Student: The target is Ribonuclease 3 from Bifidobacterium longum, specifically its RNase III domain: ANELLEALGTTLSPDLLVQALTHRSFSHEHPGVANYERLEFLGDAVLELVSTETLFTIHPDMTEGQLAKMRAKAVSEDALSAIAKTKLKVGPYILLGHGEAEQGGAEKNSILCDIVESLIGATFLEHG

The starting design is a 91-residue minibinder: QSSPSSYTLAKILVVIIRILAAIESGDDDEEFELIRRLFDYLRRIANFKQLKRIIKFFKRAVEDSKNPERLEEILEEFEEGVEEDEEEEEQ

Modelled complex:
Amino acid sequence: ANELLEALGTTLSPDLLVQALTHRSFSHEHPGVANYERLEFLGDAVLELVSTETLFTIHPDMTEGQLAKMRAKAVSEDALSAIAKTKLKVGPYILLGHGEAEQGGAEKNSILCDIVESLIGATFLEHG
Amino acid sequence: QSSPSSYTLAKILVVIIRILAAIESGDDDEEFELIRRLFDYLRRIANFKQLKRIIKFFKRAVEDSKNPERLEEILEEFEEGVEEDEEEEEQ
């Protein structure tokens, strides 16, 4: 496993990890290869739920309005893409089709954000 | 362990992401306090093998942060807490 997964203490199966890193442009060029979109869909829900639960637990004195604002910052596209780019450094591991790769897809905020969500989805699916 | 912890790995990942976000955005006392609370929460939900890996990851992550000295102090507090917890359970 790479540094990303080692820090999490997780052992995702290789197939699920590859799927979580596979953009639709790559799967379009390679028939039969699953892309990350279904994992992203699942991961979005998990991210929202767990962020809510975490903030609720650690800030018992905050109002709903305060919690909602704090949660929105943590799960925004800007926040997730910045983390993916600078701290998780997932870009080099993303499987992109040739056109998308040449257009700098590994640096695109929308794709980086999707990848964070798909990794969360994969982790939840395999390990909870 | 039990079914109630079935999504613990996803929870750990999300909490790590939240700590990283706070490290990226913050250099004030409120953000540092949030980071401490999130590390304390990790001690409640992760096992010692996981926590040791998490500490290793964050040692690297704080090196290129805006305020590495302050974050290193917080990380040391977290590491010491984990070691104390581990020693207590070994008895």

Where do they meet?

Tutor: The binder's first helix lies along a largely hydrophobic, helical surface that includes target Leu47, Val50, Ile83, Ile120 and Phe124. Its second helix meets target Ile58, and its third reaches target Ala7 and Lys87. All structures and binding effects here come from computer prediction, not laboratory measurement.

Student: Would a mutant with A10F and D64N bind less well than the start?

Tutor: Yes, far less well, by prediction. Binder Ala10 sits against target Phe124 and makes a backbone hydrogen bond to target Gly128. Phenylalanine touches more residues, but that bond goes, as does binder Leu9's. The ring may crowd the first helix, though the swaps aren't separated. Binder position 64 grazes target Lys87 either way.

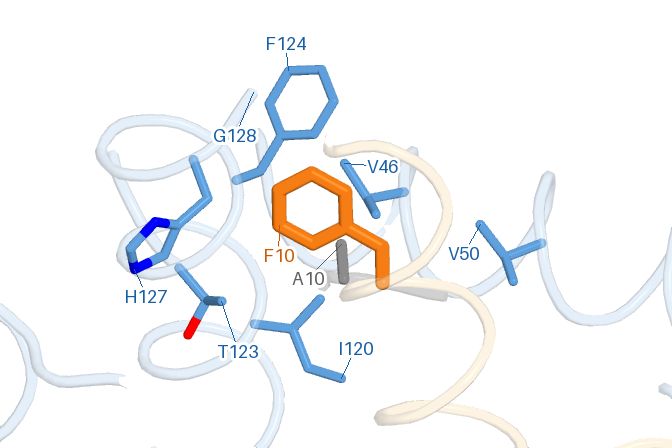
A10F, with the old side chain gray, the new one orange, and target residues including Phe124 and Gly128 blue. In every panel, a dashed line is a polar contact in that particular model; the text goes by what most predictions agree on, which may be fewer bonds.

Student: How do S6G and L9M change binding?

Tutor: They boost predicted binding, and both are kept. Early in the first helix, binder Met9 retains leucine's contact with target His127 and also reaches target Leu8 and Thr10, while binder Gly6 skims the area around target Phe124. Methionine's reach or glycine's flexibility could be helping.

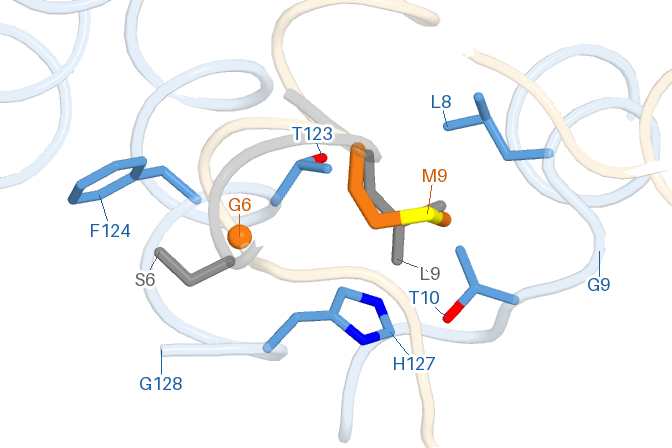
L9M and S6G beside target Leu8, Thr10, Phe124 and His127.

Student: Is binding preserved, improved or reduced following G6H?

Tutor: Preserved in the prediction, so glycine stays. Binder His6 finds no lasting partner. Backbone hydrogen bonds to target Gly128 return while binder Glu24 loses its salt bridge, perhaps an even trade.

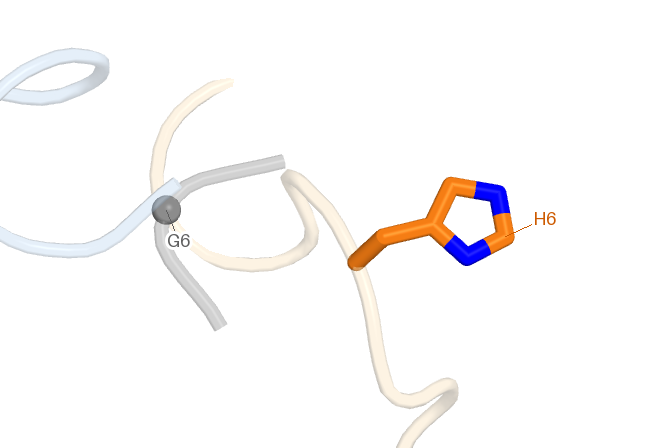
G6H, with the old binder laid onto the new pose.

Student: Would L13V bind less well than the best design so far?

Tutor: No, it is predicted to bind better, and it is carried forward. Binder Leu13 touches target Leu4, Leu8 and Ile120, whereas valine touches target Leu8 and Thr10. The shorter side chain may let the first helix settle more comfortably.

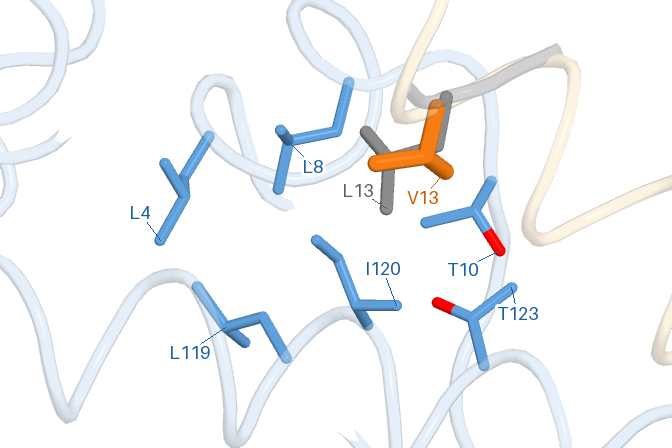
L13V among target Leu4, Leu8, Thr10 and Ile120.

Student: What do V15I and L34A do to binding?

Tutor: They erode predicted binding and are dropped. Binder Ile15 meets target Thr54 more fully than valine does, while alanine in the second helix gives up binder Leu34's faint contact with target Ile58 and His59. Either the added bulk or the lost bulk could be responsible.

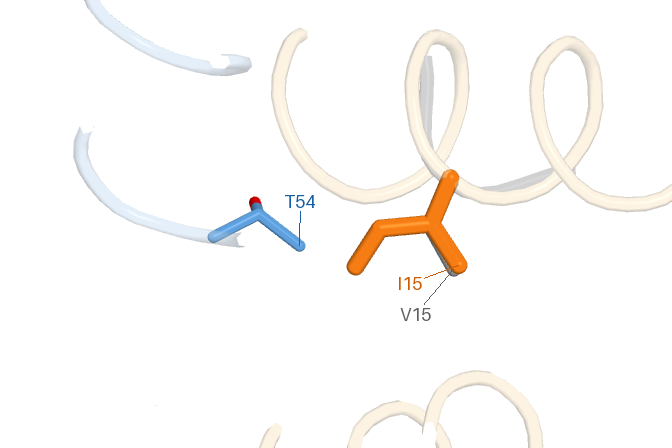
V15I beside target Thr54.

Student: Does V14I preserve, improve or reduce binding?

Tutor: It greatly reduces modelled binding, so valine stays. Binder Val14 nestles among target Leu47, Val50 and Ile120. Isoleucine keeps only the first of those, meeting target Ser51 and Thr54 as the binder shifts position. That suggests little room for even one more carbon.

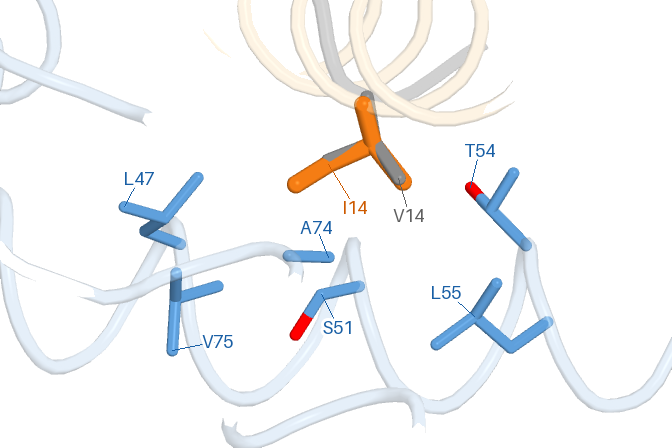
V14I near target Leu47, Ser51 and Thr54, with the old binder laid onto the new pose.

Student: Would I17H with E24D weaken binding?

Tutor: Yes, the predicted loss is large, and neither is kept. Binder position 17 moves from target Leu8 to target Ile83, Leu88 and Val116, greasy surroundings that probably suit a polar histidine poorly. Binder Asp24 forms a salt bridge with target Lys87 but lacks glutamate's hydrogen bond to target Thr86, which may also matter.

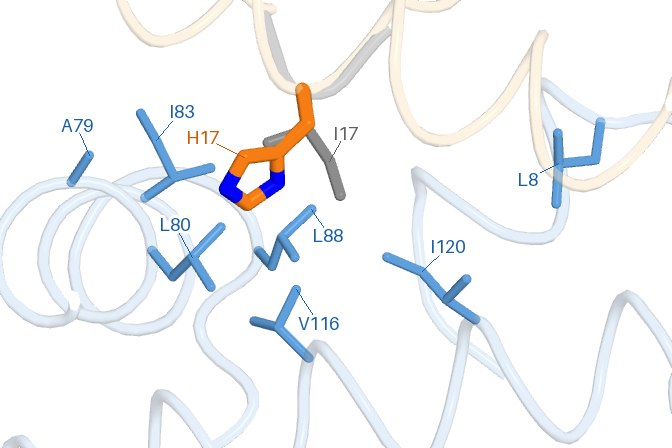
I17H among target Leu8, Ile83, Leu88 and Val116.

Student: How does binding respond to R18M and A21V?

Tutor: It is predicted to strengthen, making this the best design so far. Binder Arg18 touches target Ala74, whereas methionine lies against target Ser51, Thr54 and Leu55. Binder Val21 keeps alanine's contact with target Ile83 and adds target Ala74 and Ala79. Together they plausibly remove a charge from a mostly nonpolar patch and fill it better.

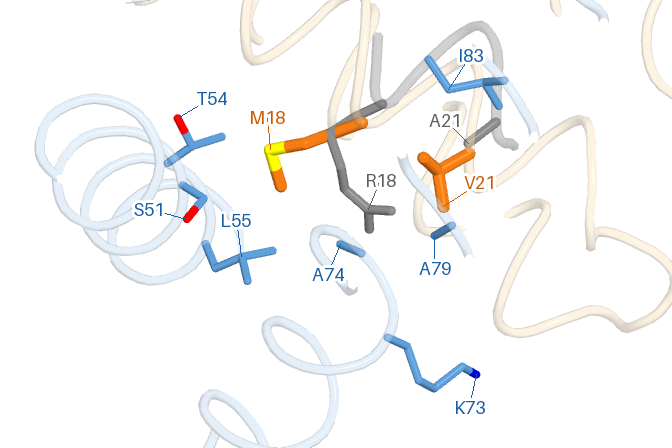
R18M and A21V with target Ser51, Thr54, Leu55, Ala74, Ala79 and Ile83.

Student: Is binding preserved, improved or reduced after M18Y and F57I?

Tutor: Reduced, as computed, so both are discarded. Binder Tyr18 trades target Thr54 for target Ala74 and Val75, and binder Val21 loses its contact with that alanine, so the ring may compete for space. In the third helix, binder position 57 also changes partners, from a light touch on target Leu88 to target Ala7.

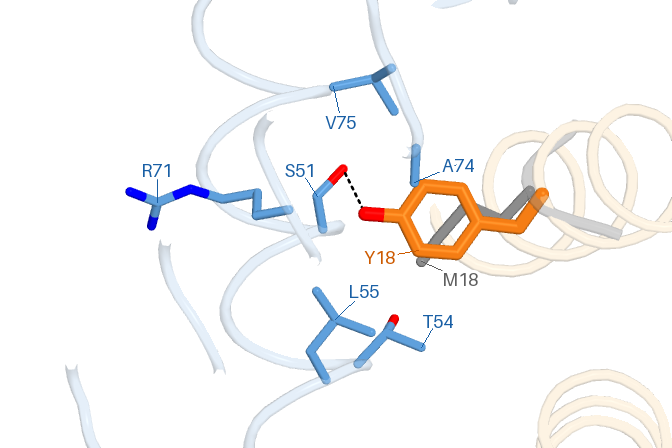
M18Y near target Ser51, Leu55, Ala74 and Val75.

Student: Would the E31P mutant bind less well?

Tutor: No, it is expected to bind about as well, and it isn't adopted. Proline removes the salt bridge from binder Glu31, in the second helix, to target Lys73. That pairing apparently contributes little.

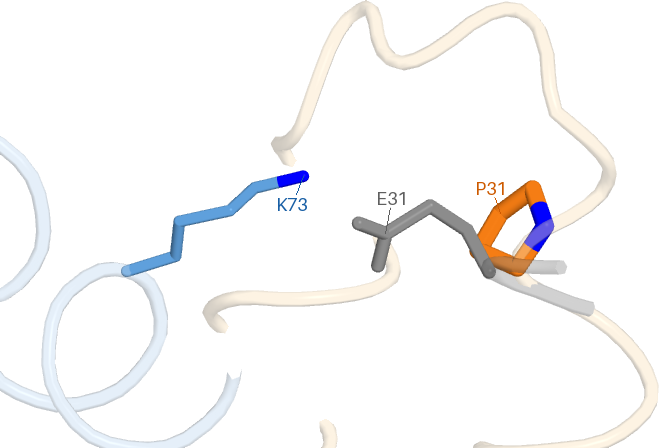
E31P beside target Lys73.

Student: What is the effect of E31D with R53N?

Tutor: Predicted binding stays as is, and so does the design. The shorter binder Asp31 only brushes target Lys73. Binder Asn53 replaces arginine's slight contact with target Glu6 with a hydrogen bond to target Ala7's backbone, for no evident net gain.

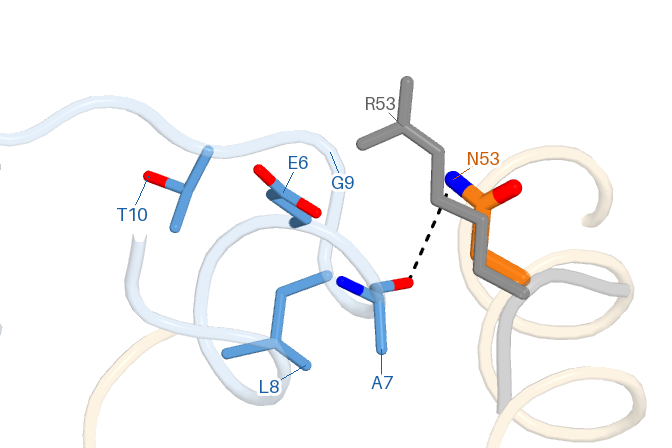
R53N near target Glu6 and Ala7.

Student: Does binding hold, rise or fall with I12V?

Tutor: It holds in the prediction, and isoleucine remains. Binder Ile12 has no stable target contact and valine merely grazes target Gly9, so this position seems peripheral.

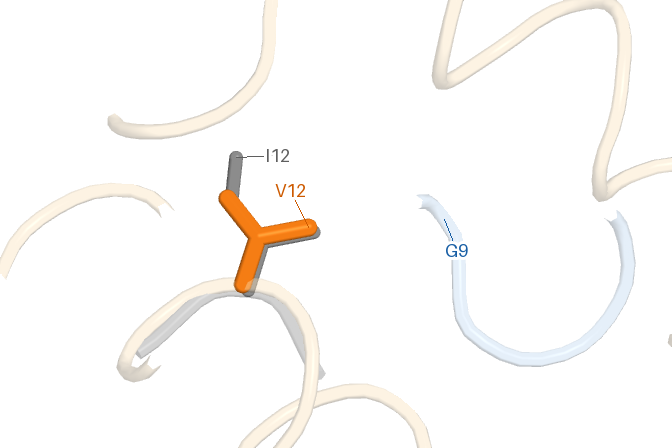
I12V beside target Gly9.

Student: Would D27E with F57L bind less well than the best design so far?

Tutor: No, predicted binding is similar, and neither is retained. Binder position 27, in a loop, stays clear of the target. Binder Leu57 meets target Ala7, as isoleucine does there. That hints, without proving it, that tyrosine is the costlier swap in the M18Y and F57I mutant.

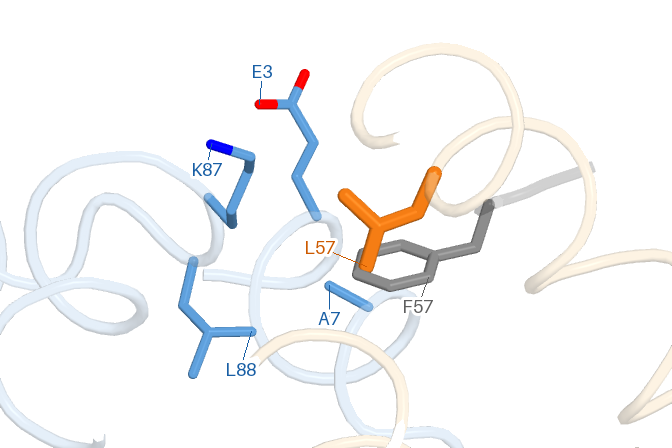
F57L near target Ala7, Lys87 and Leu88.

Student: How do K11L and L34K affect binding?

Tutor: They leave computed binding about level and aren't kept. Binder Leu11 still touches target Val50 but loses lysine's salt bridge to target Glu53, which therefore looks dispensable. Binder Lys34 contacts target Met70 as leucine does, presumably through its hydrocarbon stem.

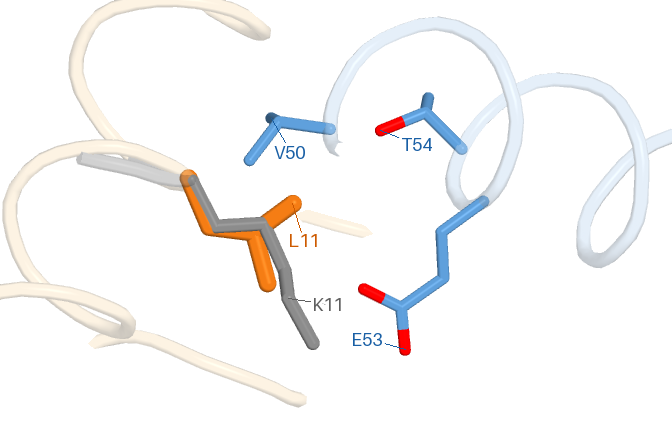
K11L beside target Val50 and Glu53.

Student: Is binding preserved, improved or reduced following E24R and R44Y?

Tutor: Preserved, by prediction, with neither carried forward. Binder Glu24 touches target Ile83 and hydrogen-bonds to target Thr86, while arginine rests against target Ala82 instead. Binder Tyr44 loses arginine's marginal contact with target Thr57. Neither original interaction appears essential.

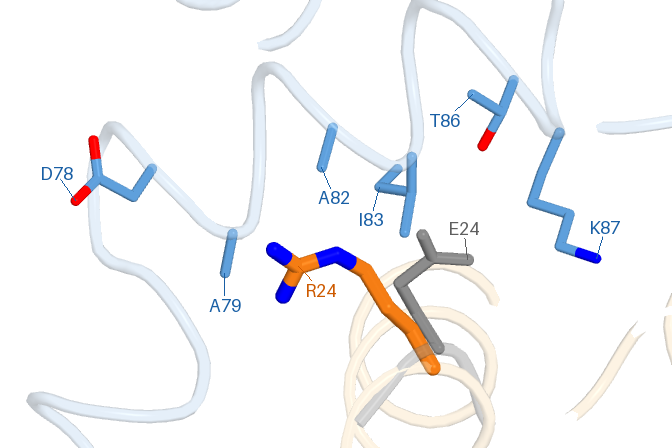
E24R near target Ala82, Ile83 and Thr86.

Student: Would I17W with L34M bind less well?

Tutor: Yes, predicted binding falls, and both are set aside. Binder Ile17 meets target Ile120, whereas tryptophan pushes among target Leu80, Ile83, Ala84, Leu88 and Val116. Binder Leu20 loses target Leu88 and binder Val21 loses target Ile83, suggesting that the ring displaces its neighbours. Binder Met34 still touches target Met70, though its effect isn't isolated.

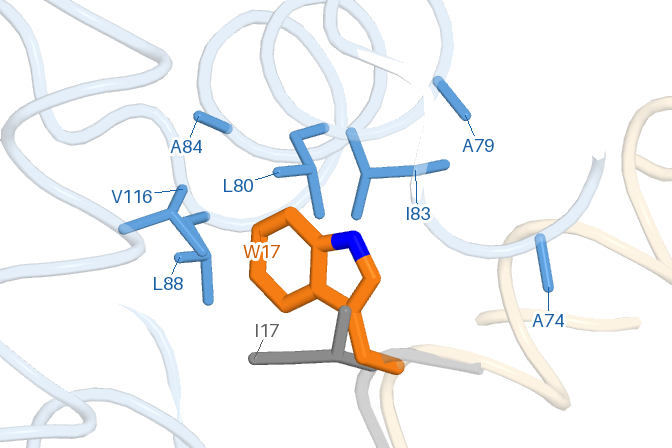
I17W among target Leu80, Ile83, Leu88 and Val116.

Student: Which design comes out best overall?

Tutor: The one carrying S6G, L9M, L13V, R18M and A21V. It is predicted to bind far better than the start, with a confidently modelled interface: QSSPSGYTMAKIVVVIIMILVAIESGDDDEEFELIRRLFDYLRRIANFKQLKRIIKFFKRAVEDSKNPERLEEILEEFEEGVEEDEEEEEQ

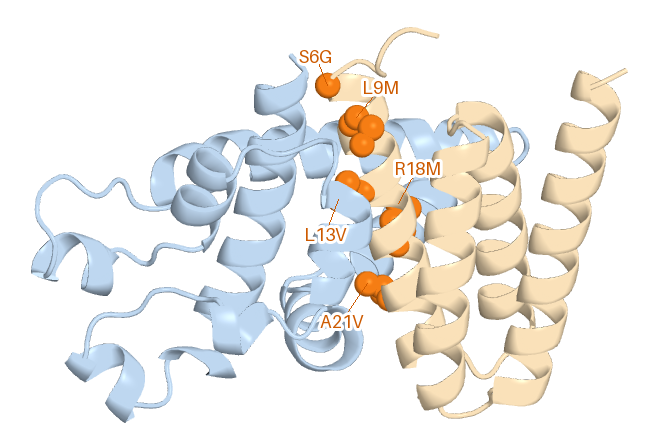
The final complex, with the target pale blue, the binder pale orange and side chains that differ from the start as orange spheres.

Student: So what does this target want from a binder?

Tutor: The predictions favor a first helix with a closely fitted nonpolar face. That means small binder Ala10 against target Phe124, compact binder Val13 by target Leu8, and binder Val14 and Ile17 at target Ile120. Further along, they favor flexible binder Met18 by target Leu55, paired with binder Val21 at target Ala74 and Ile83. Binder Gly6 and Met9 together suit the helix's beginning, while binder Arg37, Leu38 and Tyr41 meet target Ile58, though their importance is untested.

The salt bridges from binder positions 11 and 31 look negotiable. The predictions argue against isoleucine at binder position 14 and, less certainly because those swaps come in pairs, against rings at binder positions 10, 17 and 18. Here, a side chain's fit seems to matter more than how many residues it touches.